# Nanobody design against a nickel transport protein from Paracoccaceae

Target sequence: MRRLLLSLPLMLALALPATAHRLVVYAHVEGGEIVVEAKFSNGNPAKLGEIRVIDAAAAELAVLPLDDDGETRFAIPAGAGQGVTVEVRTDEGHDDYWILSPADLGVRQ

Starting nanobody, numbered sequentially rather than by an antibody scheme: DVQLQESGGGLVQAGGSLRLSCAASGSLFRFIIVGWWRQAPGKEREFVARILDGEPTLLADSVKGRFTISIDSAENTLALQMNRLKPEDTAVYYCFAYRGRSYWGQGTQVTVSS

Folding the sequences together gives this model.
Amino acid sequence: MRRLLLSLPLMLALALPATAHRLVVYAHVEGGEIVVEAKFSNGNPAKLGEIRVIDAAAAELAVLPLDDDGETRFAIPAGAGQGVTVEVRTDEGHDDYWILSPADLGVRQ
Amino acid sequence: DVQLQESGGGLVQAGGSLRLSCAASGSLFRFIIVGWWRQAPGKEREFVARILDGEPTLLADSVKGRFTISIDSAENTLALQMNRLKPEDTAVYYCFAYRGRSYWGQGTQVTVSS
Repeated sequence: MRRLLLSLPLMLALALPATAHRLVVYAHVEGGEIVVEAKFSNGNPAKLGEIRVIDAAAAELAVLPLDDDGETRFAIPAGAGQGVTVEVRTDEGHDDYWILSPADLGVRQ
Repeated sequence: DVQLQESGGGLVQAGGSLRLSCAASGSLFRFIIVGWWRQAPGKEREFVARILDGEPTLLADSVKGRFTISIDSAENTLALQMNRLKPEDTAVYYCFAYRGRSYWGQGTQVTVSS
């Protein structure tokens, strides 16, 4: 009877590996530049999205696109004297962040 | 959508204290930054205090030693304790949260009389 054909294709449409797929961000300073690494928990680089750099009071200091290899480098923006938060958001809506203190940035307070 | 609601504003004499509270419709711990800004009539909005995940609290120089910011995790509220209030503290005080974008409360009026 053809009534029993409806179960498996619907379950496959919902079989999203959502739990294997978390954005992980860290950042450090190298040679006067901020280096942002963005990758998913499965090890693949995050390629499509944007980096937002904000100061200690959430004022936006810079916005940049992600590089396609999962590593983006940029100069420490002006206004970073109290530290920065580096926030990454992918086009698919994943986000993560990393905080760089004034000591991490090598700036005098 | 995140809703922020301030309370605790009012009229107080110089030297007095007020405690502002901000209730959030979702967990405050989901945000990167939570804090307080204020705006006096005819002036630009200015930073007052914030909590940044894993960092010491930051206060504006004009309020250091007088104001304290904290989160009450059991009530999911952000608080601003304001002591030794001065007439120049008169402003509308806004609750603020950030993750991906900025979220603002409607503001609560604080008026400090001489």

All structures and binding effects here are computed predictions, not laboratory measurements.

## Round 1: I33M

I33M, in the binder's CDR1, is computed to be favorable. Ile33 rests against target Ala58, and methionine keeps that contact while also reaching Ala56. A longer, flexible hydrophobic chain probably covers this alanine-rich loop better than a branched one. Met33 is carried forward.

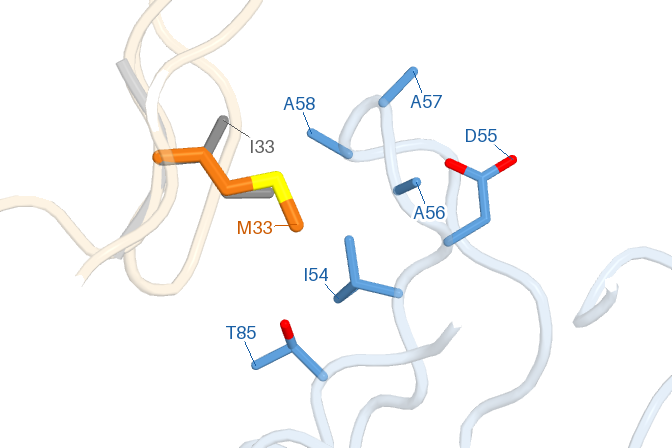
I33M near target Ala56, Ala57 and Ala58, with the old side chain gray, the new one orange and target residues blue. Dashes in these pictures mark polar contacts in a single prediction; the discussion ignores those that don't recur across predictions.

## Round 2: S102N

S102N, in CDR3, is computed to be strongly unfavorable against the best design so far. The binder's Ser102 has no consistent contact with the target, yet with asparagine the nanobody cannot be placed reliably. The contacts do not explain this, and serine stays.

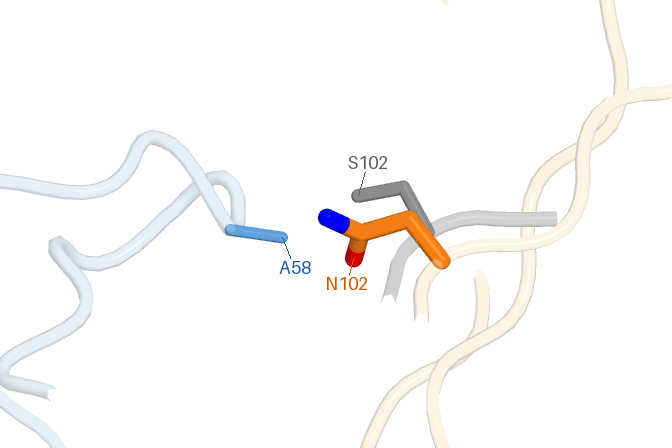
S102N superimposed on the earlier pose, near target Ala58.

## Round 3: E55R

For E55R, in CDR2, the computed effect is strongly unfavorable. The binder's Glu55 lies against target Ile99, whereas the arginine variant has no dependable binding mode. The charge reverses and the chain lengthens, but no salt bridge is lost, so the cause is unclear. Glu55 remains.

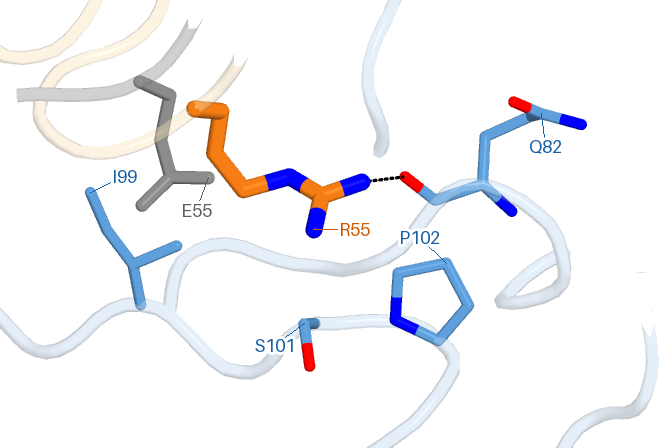
E55R near target Gln82, Ile99, Ser101 and Pro102.

## Round 4: Y98G

Y98G, in CDR3, is computed to be very unfavorable. The binder's Tyr98 sits against target Ile54, Ala58 and Glu87 and hydrogen-bonds to that glutamate. With glycine, no convincing complex emerges, probably because both the ring's nonpolar surface and its hydroxyl are gone, and the loop may be looser too. Tyr98 is kept.

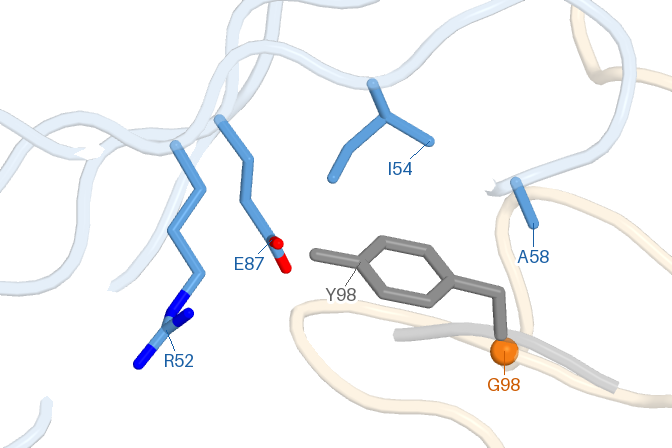
Y98G superimposed on the earlier pose, with target Arg52, Ile54, Ala58 and Glu87.

## Round 5: D53M

The CDR2 change D53M is computed to be unfavorable. The binder's Asp53 hydrogen-bonds to target Tyr97, while methionine only grazes Tyr97 and Ile99. Binder Ile32 also loses its contact with target Thr85, and binder Arg99 its contact with Tyr97. This suggests that the short polar side chain helps seat the neighboring loops, and it stays.

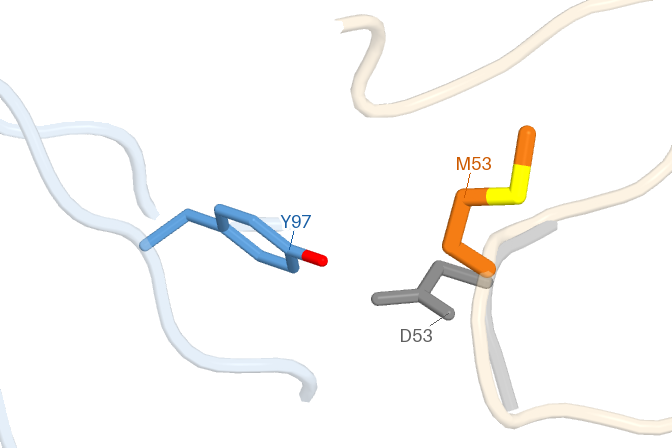
D53M beside target Tyr97.

## Round 6: S102Y

S102Y is computed to be highly unfavorable. Tyrosine replaces a CDR3 serine with no lasting target contact, and the nanobody's position becomes uncertain. Asparagine and tyrosine are both larger than serine, so space or loop shape may matter here, though the contacts cannot show it. Ser102 remains.

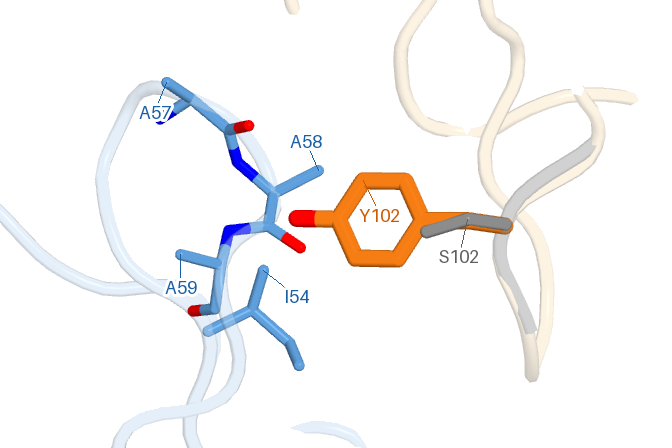
S102Y superimposed on the earlier pose, near target Ile54, Ala57, Ala58 and Ala59.

## Round 7: R50I

In CDR2, R50I has a strongly unfavorable computed effect. The binder's Arg50 hydrogen-bonds to the backbone of target Ala56. Isoleucine has no side-chain donor, and its variant finds no settled orientation. An alanine-rich loop offers polar partners mainly through its backbone, which may be why arginine suits it. Arg50 stays.

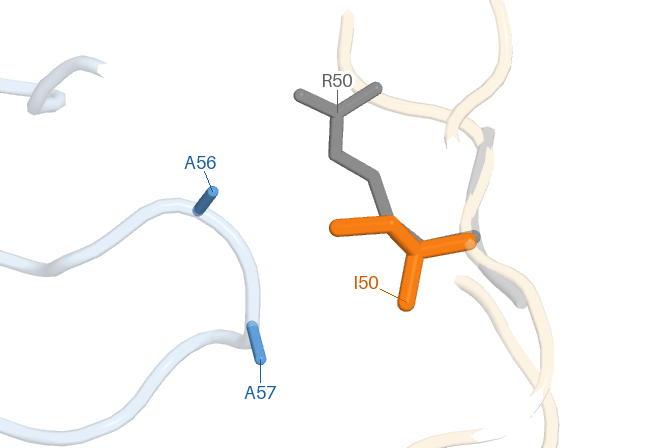
R50I superimposed on the earlier pose, with target Ala56 and Ala57.

## Round 8: I32L

I32L, in CDR1, is computed to be very unfavorable. The binder's Ile32 fits against Thr85, Glu87 and Tyr97 on the target's strands, while leucine yields no trustworthy arrangement. The two are isomers that differ in where they branch, so shape appears to matter beyond hydrophobicity. Ile32 is retained.

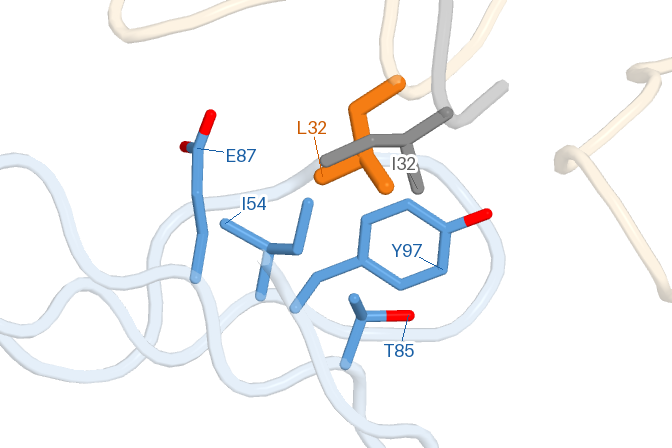
I32L with target Ile54, Thr85, Glu87 and Tyr97.

## Round 9: R99Y

The calculation finds R99Y, in CDR3, strongly unfavorable. The binder's Arg99 forms a salt bridge with target Asp95 and lies along Tyr97. With tyrosine, the complex is poorly defined. A ring might still meet Tyr97, but it cannot supply the positive charge that Asp95 seems to call for. Arg99 stays.

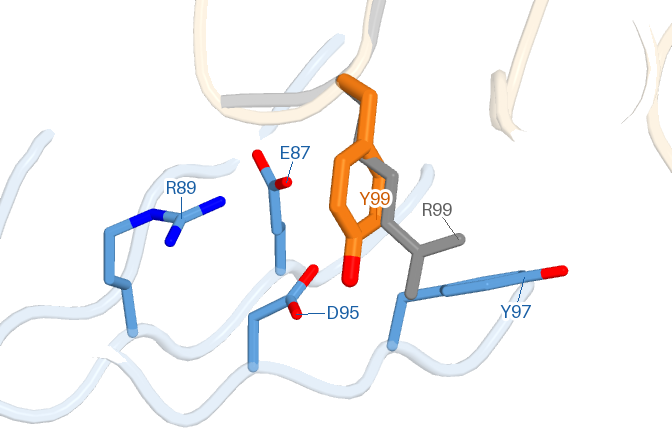
R99Y superimposed on the earlier pose, with target Glu87, Arg89, Asp95 and Tyr97.

## Round 10: R50L

R50L is computed to be strongly unfavorable. Like isoleucine, leucine in this CDR2 position cannot replace the arginine's hydrogen bond to the backbone of target Ala56, and no reliable placement results. The shared outcome points to lost reach and polarity more than to branching. Arg50 is kept.

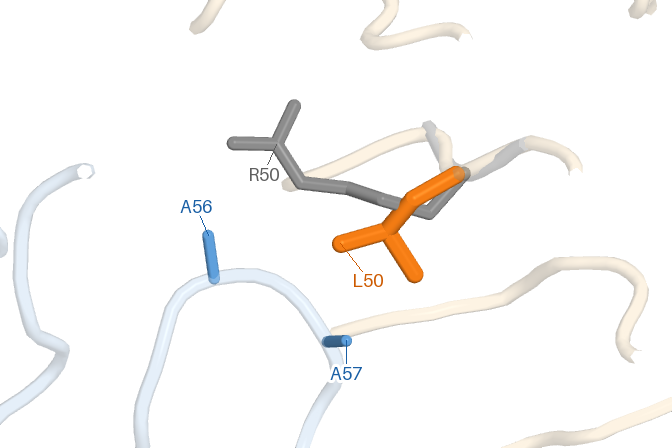
R50L superimposed on the earlier pose, with target Ala56 and Ala57.

## Round 11: R99N

With R99N, the computed result is highly unfavorable. Asparagine is polar but short and neutral, so it cannot reproduce this CDR3 arginine's salt bridge to target Asp95 and is less able to lie along Tyr97. The binding mode is unresolved, as with tyrosine, suggesting that polarity alone is not enough. Arg99 remains.

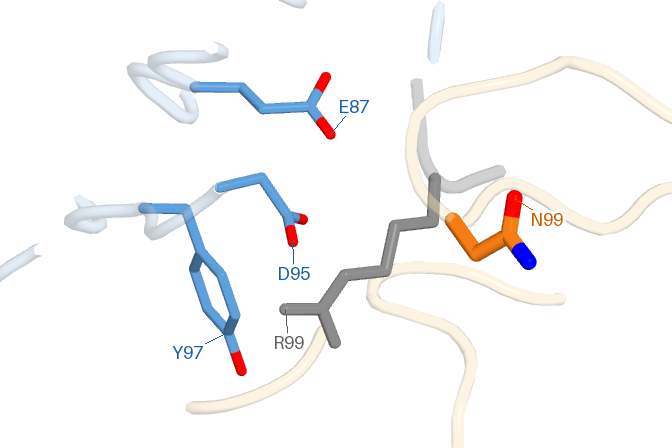
R99N superimposed on the earlier pose, with target Glu87, Asp95 and Tyr97.

## Round 12: L52I

L52I, in CDR2, is computed to be very unfavorable. The binder's Leu52 makes a hydrophobic contact with target Ile99, but the isoleucine variant cannot be positioned with confidence. Moving the branch next to the backbone may spoil that fit or disturb the loop. Leu52 stays.

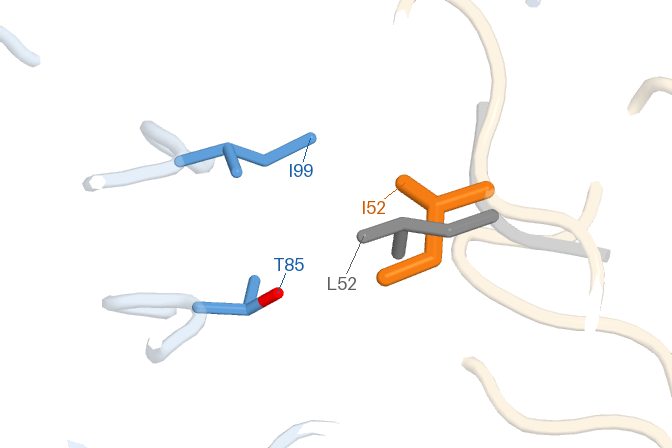
L52I with target Thr85 and Ile99.

## Round 13: D53E

Computation rates D53E, in CDR2, as unfavorable. Glutamate preserves both the negative charge and the hydrogen bond to target Tyr97, so the contacts do not account for the decline. The extra methylene may make the same bond with poorer geometry or at a greater cost in flexibility. Asp53 is retained.

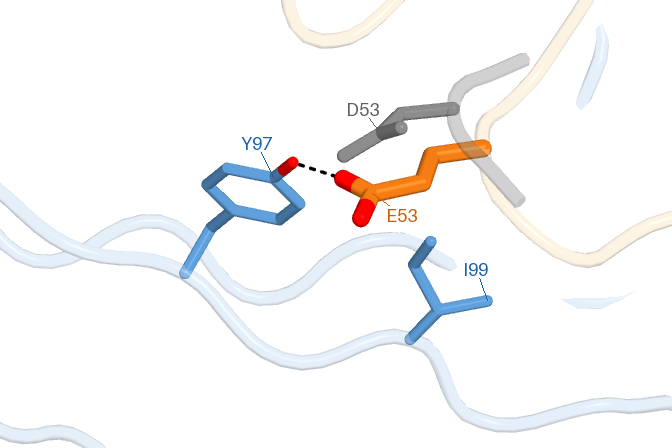
D53E with target Tyr97 and Ile99.

## Round 14: D53F

D53F is computed to be unfavorable. Phenylalanine gives up the hydrogen bond to target Tyr97 and only brushes Ile99, while binder Met33 loses touch with target Ala56. As with methionine, added nonpolar bulk at this CDR2 position seems to gain little and unsettle other contacts. Asp53 stays.

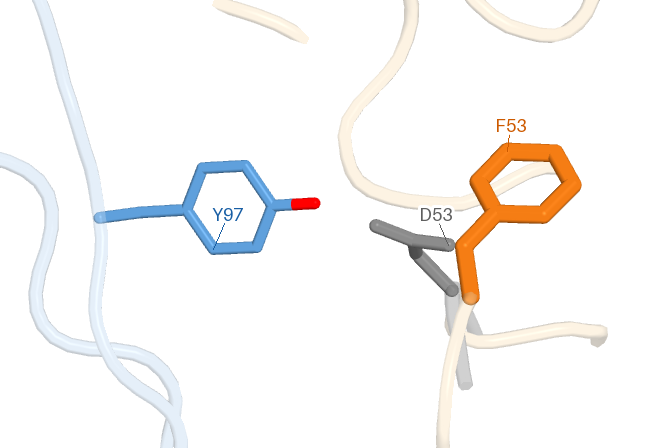
D53F beside target Tyr97.

## Round 15: I32V

The computed effect of I32V, in CDR1, is strongly unfavorable. Valine branches like isoleucine but is a carbon shorter, and the fit against target Thr85, Glu87 and Tyr97 gives way to an uncertain pose. Together with leucine, this suggests that both length and branching matter. Ile32 remains.

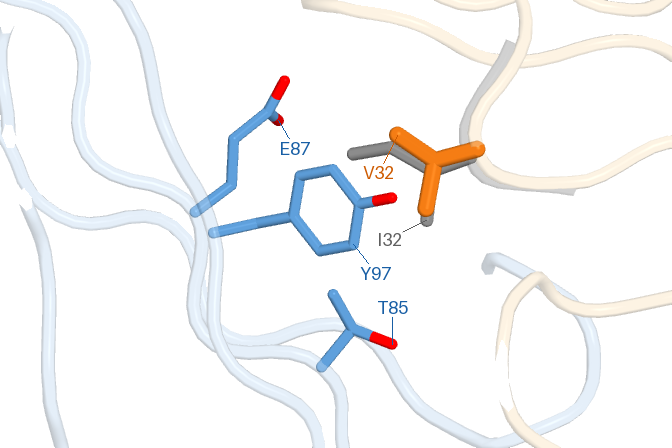
I32V superimposed on the earlier pose, with target Thr85, Glu87 and Tyr97.

## Round 16: D53V

D53V is computed to be very unfavorable. Valine's side chain cannot hydrogen-bond to target Tyr97, and no credible complex is found. Valine is compact without being polar, and glutamate polar but longer, so this CDR2 position appears to need both shortness and polarity. Asp53 is kept.

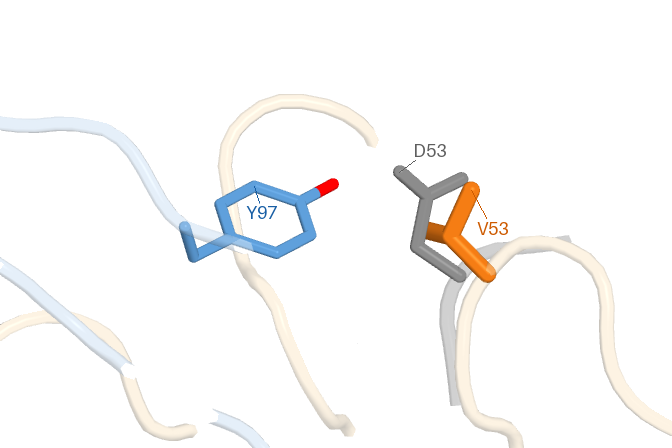
D53V beside target Tyr97.

## Round 17: P56D

P56D, in CDR2, is computed to be strongly favorable. Neither proline nor aspartate contacts the target consistently, but binder Asp53 now leans against target Ile99, while binder Glu55 leaves it. Removing proline's backbone constraint may let the loop settle differently, although the added charge could also contribute. Asp56 joins Met33 in the best design so far.

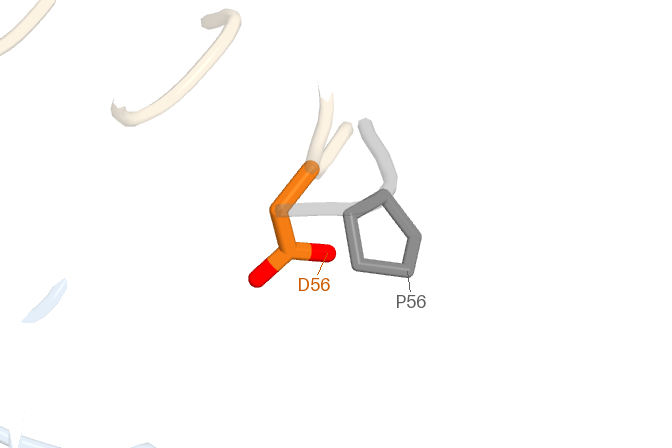
P56D, with no target residue close enough to be drawn.

## Round 18: I32L

I32L, now alongside Asp56, is computed to be strongly unfavorable. This time the complex is defined: the CDR1 leucine keeps the contacts with target Thr85 and Tyr97 but loses the one with Glu87. That supports the inference that isoleucine's shape fits these strands better, and Ile32 stays.

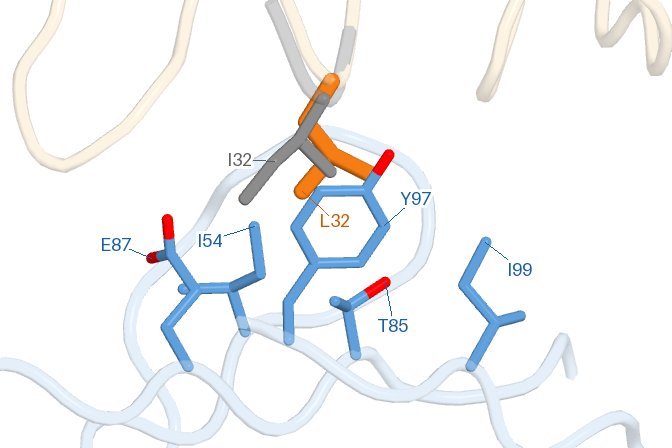
I32L with target Ile54, Thr85, Glu87, Tyr97 and Ile99.

## What the target wants from a binder

The best design overall carries I33M and P56D. It is computed to be far more favorable than the start, with moderate confidence in its interface.

Final sequence: DVQLQESGGGLVQAGGSLRLSCAASGSLFRFIMVGWWRQAPGKEREFVARILDGEDTLLADSVKGRFTISIDSAENTLALQMNRLKPEDTAVYYCFAYRGRSYWGQGTQVTVSS

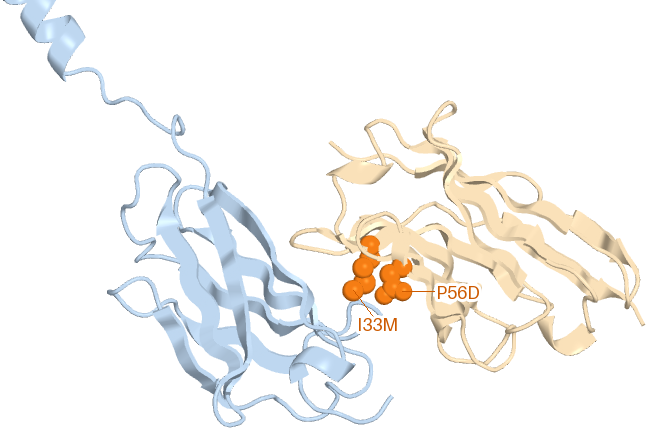
The final complex, with the target pale blue, the binder pale orange and the side chains of I33M and P56D as orange spheres.

On the target's strands, the predictions favor closely matched shapes and well-placed polar groups. Binder Tyr98 supplies a ring against Ile54 and Ala58 and a hydrogen bond to Glu87, which also bonds to the backbone of binder Gly100. Binder Arg99 provides a long, positive side chain for Asp95, and Asp53 a short, polar one for Tyr97. The preferred hydrophobic shapes are isoleucine at binder position 32, against Thr85, Glu87 and Tyr97, and leucine at 52, against Ile99.

At the target's alanine-rich loop, the predictions favor methionine at binder position 33 and arginine at 50, the latter bonding to the backbone of Ala56. Binder Leu58, Phe47 and Phe96 cover Ala56, Ala57 and Ala58 respectively, though none of them was varied. Away from direct contact, aspartate is preferred to proline at binder position 56.

The predictions argue against removing the ring at binder position 98, making 50 or 99 neutral, making 53 longer or nonpolar, enlarging 102 or placing arginine at 55. Even conservative swaps at 32 and 52 carry a large computed cost.